The surface covered by the binder runs across a MerR family transcriptional regulator from Deinococcus. At one end is a helix bearing histidine, threonine and tyrosine side chains, with a short loop leading into it. An arginine and a loop containing glycine and proline lie in the middle, and another helix borders the far end. The binder, a 64-residue minibinder, lays two helices over this surface.

Target sequence: MTGTSLQTAPDAGIYSIREVAQQLGVSAHTLRYYEREGLLSVPRADSLQRRYGAREVELLRFLLALRGTGMPIALMRRYMELAHAGESTVTERRALLTEHQRAVTAQISALQADLDAIGRKITLYDRMSGQSMQESRIKGVN

Starting binder sequence: MSYKEFLERLFDRLADVLNELDRMFMEASSREDRAAVLQMIYMVFRSIGVVDRGLQEAEDEDDQ

This is the structural model for those sequences.
Amino acid sequence: MTGTSLQTAPDAGIYSIREVAQQLGVSAHTLRYYEREGLLSVPRADSLQRRYGAREVELLRFLLALRGTGMPIALMRRYMELAHAGESTVTERRALLTEHQRAVTAQISALQADLDAIGRKITLYDRMSGQSMQESRIKGVN
Amino acid sequence: MSYKEFLERLFDRLADVLNELDRMFMEASSREDRAAVLQMIYMVFRSIGVVDRGLQEAEDEDDQ
């Protein structure tokens, strides 16, 4: 049992901030940060406790994925504004995500190039170590 | 201060760095500059992830 999956009654998915944090694999501090940054507005029961519904949890899951790829908060806010405006903004939302995907892809490619350069250096040092071992064996044949 | 408070402060300072980088990204005029800032955002966010794991543990201990 993972302990990361939370279930409520079938006709209501209402979670505390701690339950959502555990389900999403983040701290409650992170969830409060997202609220402070204006990415999510969460209803409160009796003005003291945040009450997360299934919809808020799904939204948070997507926002965490976006942030995990480095999307700036300002762009995430813009995405949320467009999403709240409804289906009329689907094309603009697609373009925003496509541009971010392109940027992340470029990051991955750059990192791969750096890794390849490291690999070439490792190969060079393997050859030098092999040559040094070969030279040592020749000298030790005396 | 408590270990949890220390981690919360560290989180917030790293988040402040992210906010500054976010501004730099929005202000950048070249594709190259935006790509470089995006890399830095990603790296700082990964650092926040390490702190966040510590916060998760501290919050779990508080629940006991």
């Amino acid at each position: 049992m993972t302990g990361t999956s939370l279930q409520t009654a079938p006709d209501a998915g209402i979670y505390s901030i701690r339950e959502v944090a555990q389900q999403l694999g983040v701290s409650a501090h992170t969830l409060r940060y997202y609220e402070r940054e204006g990415l999510l507005s969460v209803p409160r029961a009796d003005s003291l406790q945040r009450r997360y519904g299934a919809r808020e949890v799904e939204l948070l899951r997507f926002l965490l994925a976006l942030r995990g790829t480095g999307m700036p908060i300002a762009l995430m806010r813009r995405y949320m504004e467009l999403a709240h405006a409804g289906e009329s903004t689907v094309t603009e939302r697609r373009a925003l995500l496509t541009e971010h995907q392109r940027a992340v892809t470029a990051q991955i490619s750059a990192l791969q190039a750096d890794l390849d350069a490291i690999g070439r250096k490792i190969t060079l040092y393997d050859r030098m170590s092999g040559q040094s071992m070969q030279e040592s064996r020749i000298k030790g044949v005396n | 201060m408590s270990y949890k408070e220390f981690l919360e402060r560290l989180f917030d300072r790293l988040a402040d760095v992210l906010n500054e980088l976010d501004r730099m990204f929005m202000e950048a005029s070249s594709r190259e500059d935006r790509a470089a800032v995006l890399q830095m955002i990603y790296m700082v966010f990964r650092s926040i992830g390490v702190v966040d794991r510590g916060l998760q543990e501290a919050e779990d201990e508080d629940d006991q």

All structures and changes in binding described here are computed, and none has been checked by experiment. Each mutant is made from the parent, the best design up to that point, and compared with it. Mutated positions always belong to the binder.

The first mutant changes R to K at position 34, in the second helix, where the arginine has no lasting contact with the target. The mutation is likely neutral for binding in the prediction. The lysine keeps the positive charge and is equally uninvolved, so the parent stays.

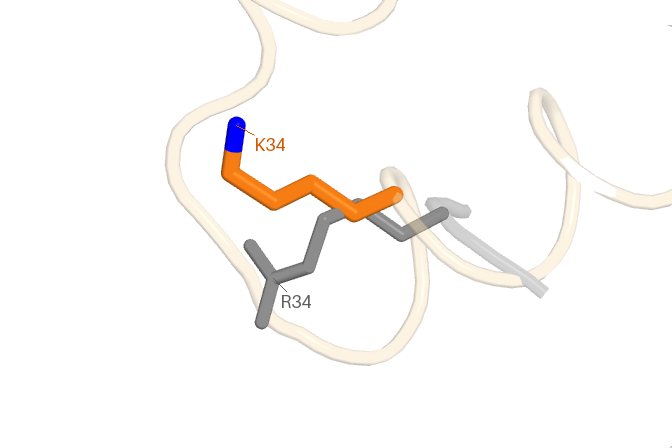
R to K at position 34, with no target residue near enough to draw; close-ups show old side chains in gray, new ones in orange and target residues in blue. These views use one predicted model apiece and draw its polar contacts as dashes; the text follows the consensus of the predictions, so the two can differ.

V to I at position 17 enlarges a first-helix residue that also lacks a steady target partner. Carrying it, the binder is predicted to bind like the parent. The isoleucine finds no partner either, and although binder D22 and M26 lose packing against target P72 and L75, respectively, this has little apparent cost. The mutation is not kept.

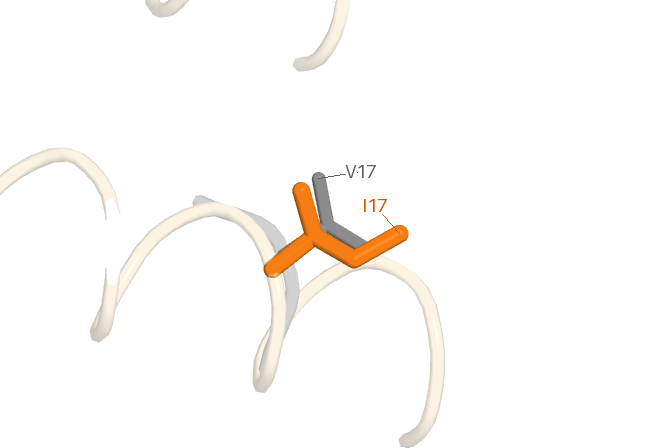
V to I at position 17, with no target residue close enough to show.

D to E at position 62 lengthens an acidic side chain near the end of the second helix, clear of the target. Taken on its own, it appears binding-neutral in the model. The extra methylene brings no contact, and the parent is unchanged.

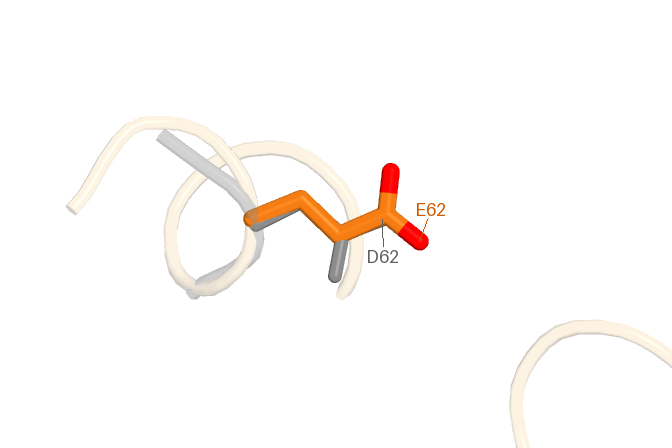
D to E at position 62, with no target residue within drawing range.

E to T at position 59 replaces a glutamate that packs against target S27 and A28 and hydrogen-bonds to the backbone of A28 and H29. Predicted binding is reduced, and the mutant is dropped. The threonine holds none of these contacts. Backbone amides at the start of a helix are good partners for a carboxylate, and threonine probably lacks both the reach and the charge to use them.

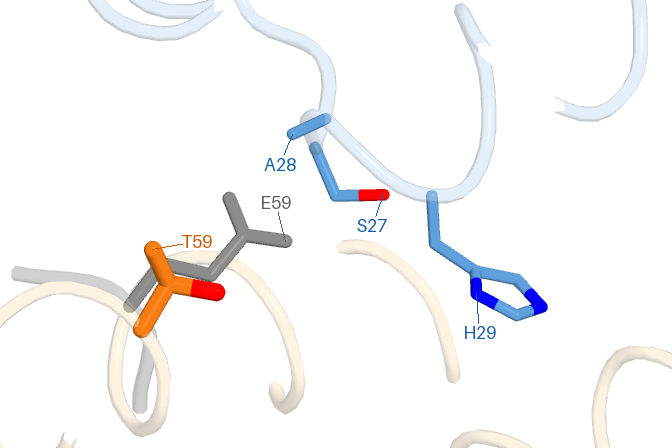
E to T at position 59, with target S27, A28 and H29.

The next mutant combines A to I at position 15, D to N at position 52 and L to F at position 55. Binder A15 rests on target Y33 and binder L55 on target H29, while binder D52 packs against target V26 and S27 and hydrogen-bonds to S27 and T30. The combination is predicted to be severely detrimental and is discarded. No reliable bound arrangement emerges, so crowding and loss of charge are possible causes, but neither can be singled out.

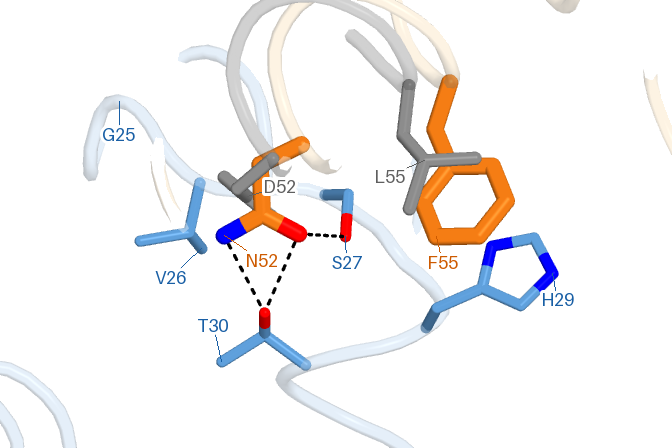
D to N at position 52 and L to F at position 55, with target G25, V26, S27, H29 and T30.

D to N at position 60 removes the charge from a residue that only grazes target Q22. With this mutation, the binder is expected to bind much as the parent does. The asparagine brushes target R18 and Q22, apparently too lightly to matter, and is not retained.

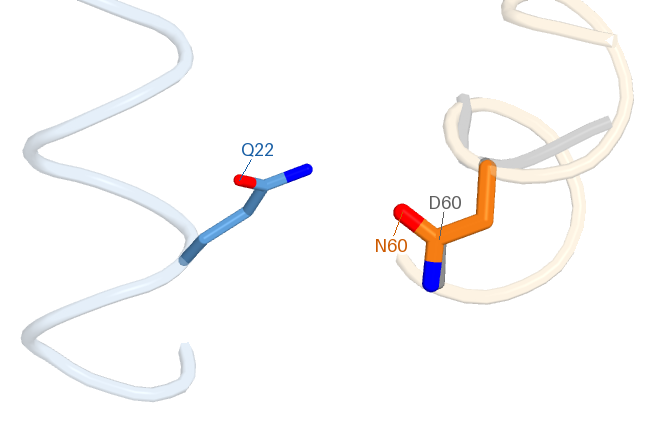
D to N at position 60, with target Q22.

D to Y at position 22 replaces a first-helix aspartate that forms a salt bridge with target R67, packs against P72 and hydrogen-bonds to the I73 backbone. By itself, the mutation appears to disfavor binding in the model, and the parent stands. The tyrosine lies against target P72 and L75 but loses the polar interactions. The binder shifts: its Y42 reaches target L111, while its F25 and M26 leave L75, and F25 also leaves P72. The ring seems to displace useful neighbors.

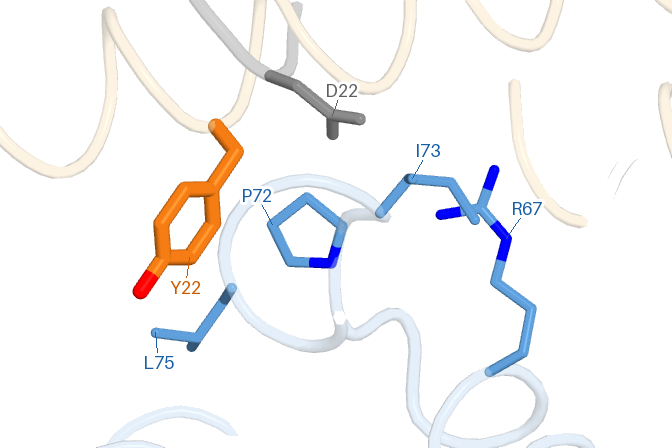
D to Y at position 22, with target R67, P72, I73 and L75.

Another mutant joins L to F at position 38, F to T at position 45 and D to E at position 62. Binder L38 packs against target G70, A103 and Q107, with a backbone hydrogen bond to Q107. Binder F45 covers target R67 and G68, and binder D62 has no steady partner. Computed binding is improved, and this mutant becomes the parent, with all three mutations. F38 loses the hydrogen bond but extends the packing to target H100 and V104, T45 touches only G68, and E62 remains free. Binder Q56 also settles against target G25. A ring bridging the loop and the far helix is a plausible source of the gain, but the mutations at 38 and 45 are not tested separately.

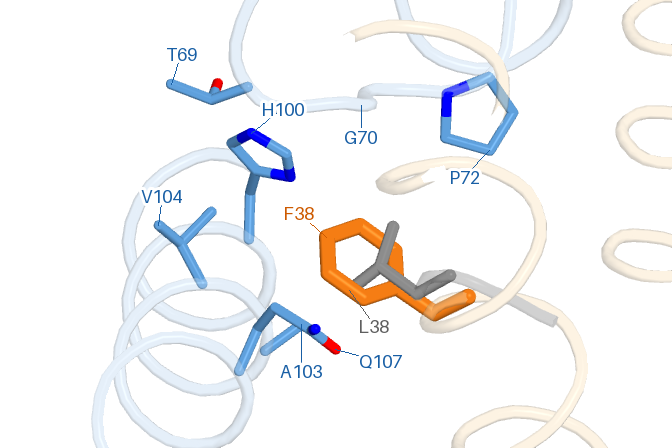
L to F at position 38, with target T69, G70, P72, H100, A103, V104 and Q107.

G to M at position 49 adds a side chain in the middle of the second helix, where glycine makes no stable contact. The mutation is predicted to benefit binding and is carried into a new parent. M49 packs against target R67 and G68, probably filling an empty space, and methionine also suits a helix better than glycine. Binder L18 and D22 gain packing against target I73, and binder Y42 against target G70. Losses include the salt bridge between binder D12 and target R36, which thus seems dispensable.

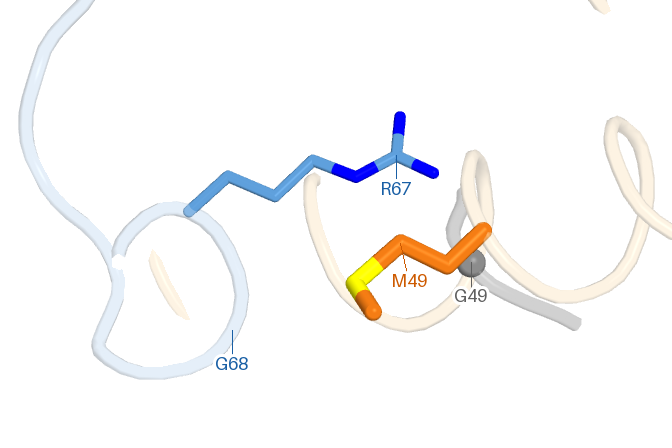
G to M at position 49, with target R67 and G68.

L to A at position 55 trims the leucine lying against target H29. Carrying it, the binder is predicted to bind far worse than the parent, which is retained. The alanine no longer reaches the histidine, and binder D52 and E59 lose packing against target V26 and S27, respectively. The leucine probably helps seat these polar neighbors as well as covering the ring.

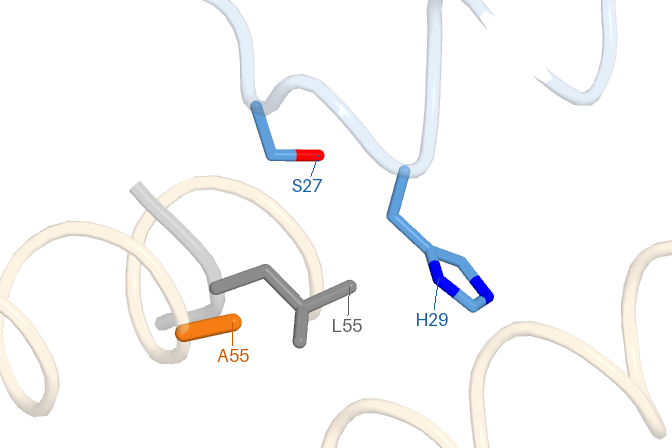
L to A at position 55, with target S27 and H29.

E to D at position 8, D to N at position 22 and F to V at position 25 all alter the first helix. Binder E8 touches target H29 and binder F25 covers target P72 and L75. In this parent, binder D22 packs along target P72 to A74 and hydrogen-bonds to the backbone of I73 and A74. Together, the mutations appear to disfavor binding strongly in the model, and none is kept. D8 gains a hydrogen bond to H29, but N22 loses A74 and V25 only skims P72. A looser hold on this loop may explain the decline, though the individual shares are unknown.

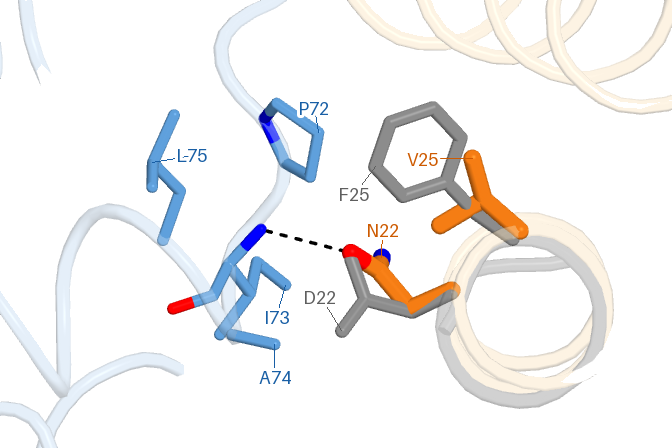
D to N at position 22 and F to V at position 25, with target P72, I73, A74 and L75.

The following mutant has F to Y at position 11, F to Q at position 38 and M to Y at position 49. Binder F11 packs against target H29, T30 and Y33, binder F38 against target G70, P72, H100, A103 and Q107, and binder M49 against target R67 and G68. Predicted binding is reduced, so the parent remains. Y11 keeps its packing and adds a hydrogen bond to T30, but Q38 makes only glancing contact and Y49 loses R67. The lost nonpolar packing may outweigh the new bond.

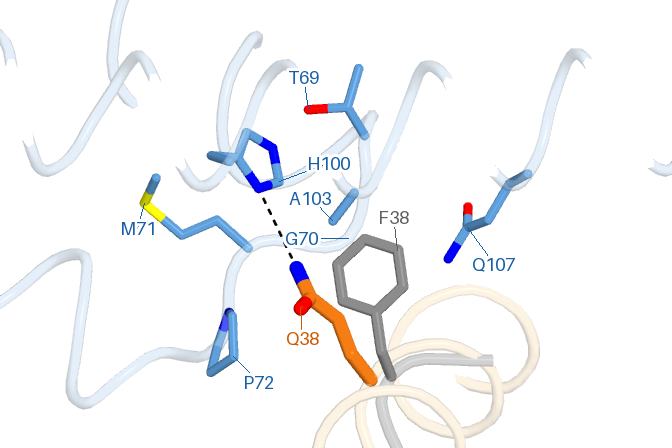
F to Q at position 38, with target T69, G70, M71, P72, H100, A103 and Q107.

F to H at position 11, F to T at position 38 and R to F at position 46 replace the same two packed rings and an arginine that just brushes target G68. The set is predicted to be highly detrimental and is not adopted. H11 loses target T30, T38 retains only a faint touch on target Q107, and F46 finds no partner. Smaller, more polar residues at 11 and 38 probably loosen the interface at both ends, although their effects cannot be separated.

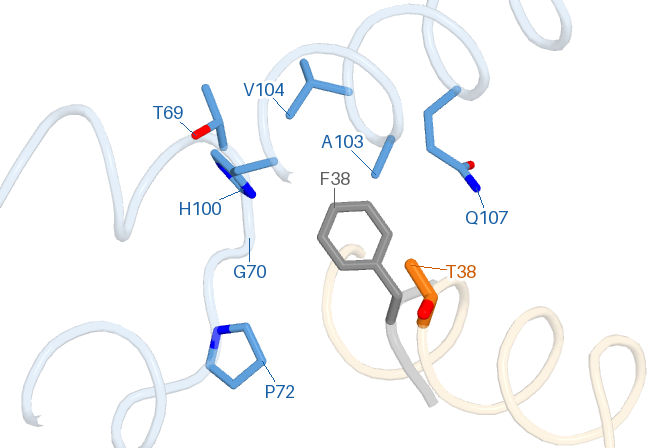
F to T at position 38, with target T69, G70, P72, H100, A103, V104 and Q107.

A to M at position 15 enlarges the residue facing target Y33. With it, the binder is expected to bind worse than the parent, and alanine stays. The methionine still packs against Y33 but reaches nothing new. Binder T45 gains a hydrogen bond to target R67, whereas binder N19 loses one to target E37 and binder D22 loses packing against target A74. The added bulk may hold the first helix away from the surface.

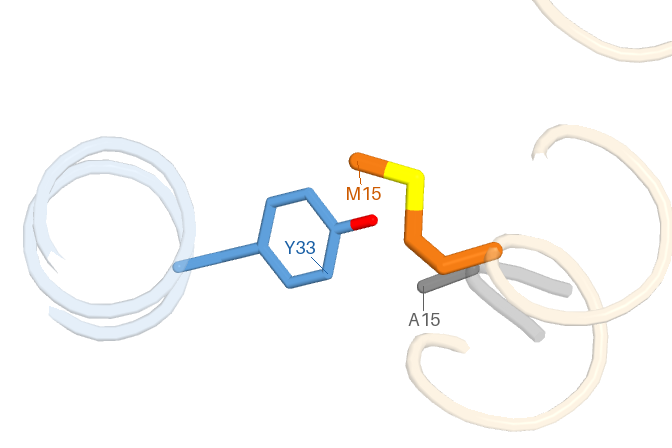
A to M at position 15, with target Y33.

A further mutant carries E to T at position 8, D to V at position 22 and M to Q at position 49, whose parent residues contact target H29, the P72 to A74 stretch, and R67 and G68, respectively. Jointly, the mutations appear very unfavorable for predicted binding and are rejected. The mutant has no dependable modelled placement on the target. A valine side chain cannot make the aspartate's hydrogen bonds, but that is only one possible cause.

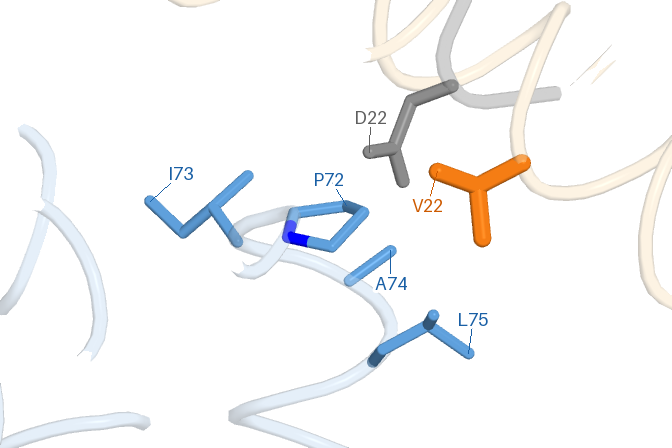
D to V at position 22, with target P72, I73, A74 and L75.

A to D at position 35 puts a charge on the second helix where alanine has no regular target contact. Computed binding is essentially unchanged, as is the parent. D35 forms a salt bridge with target R102 but sits close to target E99, while binder R31 pairs with E99 and approaches R102. Attraction and repulsion may roughly cancel.

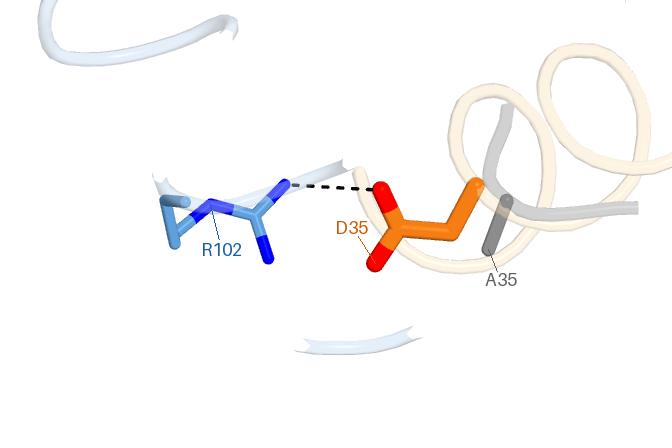
A to D at position 35, with target R102.

D to E at position 52 lengthens an aspartate that, in this parent, packs against target V26, hydrogen-bonds to S27 and T30 and forms a salt bridge with R67. The mutation is predicted to be strongly detrimental and is set aside. The glutamate keeps the salt bridge and packs against V26 and T30, but its hydrogen bonds are gone. Binder Q56 and E59 also lose theirs to the backbone of target G25 and H29, respectively. Since the charge is preserved, exact length appears to matter here.

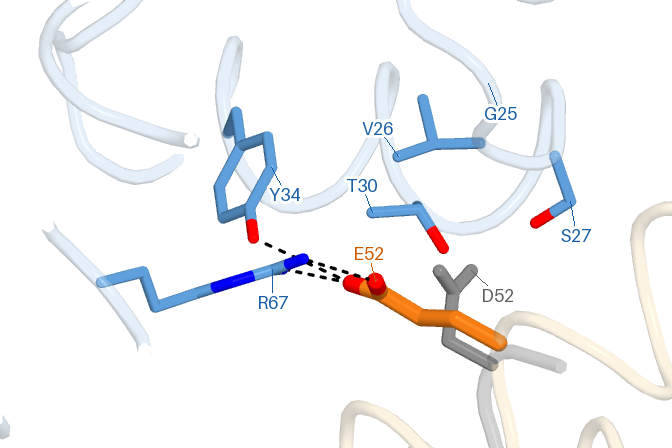
D to E at position 52, with target G25, V26, S27, T30, Y34 and R67.

F to E at position 11, A to P at position 15 and L to Y at position 55 replace nonpolar residues that together cover target H29, T30 and Y33. Carrying them, the binder is predicted to bind far worse than the parent, and they are not kept. No convincing complex is obtained. A charge in a packed site, a helix-breaking proline and a bulkier ring could each contribute.

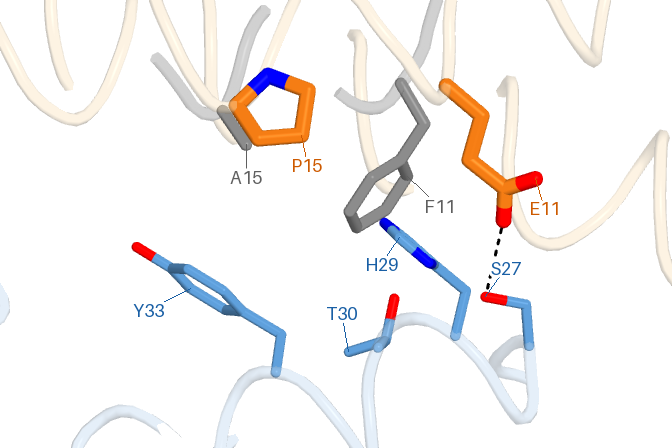
F to E at position 11 and A to P at position 15, with target S27, H29, T30 and Y33.

The best design overall therefore carries L to F at position 38, F to T at position 45, G to M at position 49 and D to E at position 62. It is predicted to bind better than the starting binder, and its interface is modelled with confidence.

Final binder sequence: MSYKEFLERLFDRLADVLNELDRMFMEASSREDRAAVFQMIYMVTRSIMVVDRGLQEAEDEEDQ

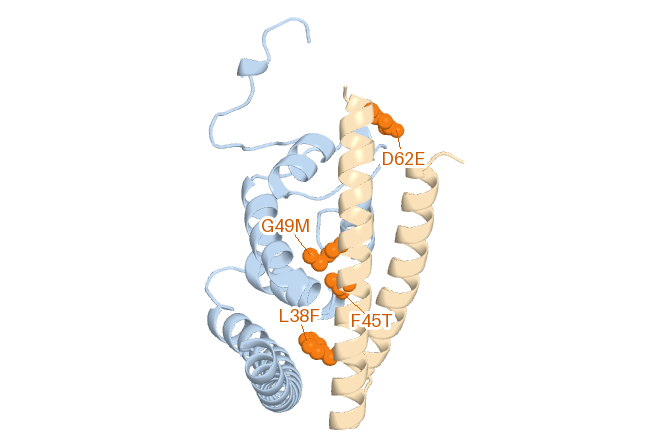
The final complex, with the target in pale blue, the binder in pale orange and side chains that differ from the start as orange spheres.

Around target S27 to Y33, the predictions favor a precise fit: aspartate at binder position 52 and glutamate at 59 for hydrogen bonding, leucine at 55 against H29, and a small residue at 15 against Y33. Single mutations support each of these preferences. Along the target's central loop, they favor methionine at 49 over R67 and G68, and aspartate rather than tyrosine at 22, beside the I73 and A74 backbone. Phenylalanines also appear suitable at 11 against target H29, T30 and Y33, at 25 against P72 and L75, and at 38 between the loop and the far helix, although that evidence comes from combined mutations.

The changes to avoid, on these predictions, are lengthening the acid at 52, shortening the side chains at 55 or 59, adding bulk at 15 or 22, and probably replacing the packed rings with smaller or much more polar residues. Conservative mutations at the peripheral positions 17, 34, 60 and 62 offer no expected gain, and neither does an acid at 35, where the target presents both charges side by side.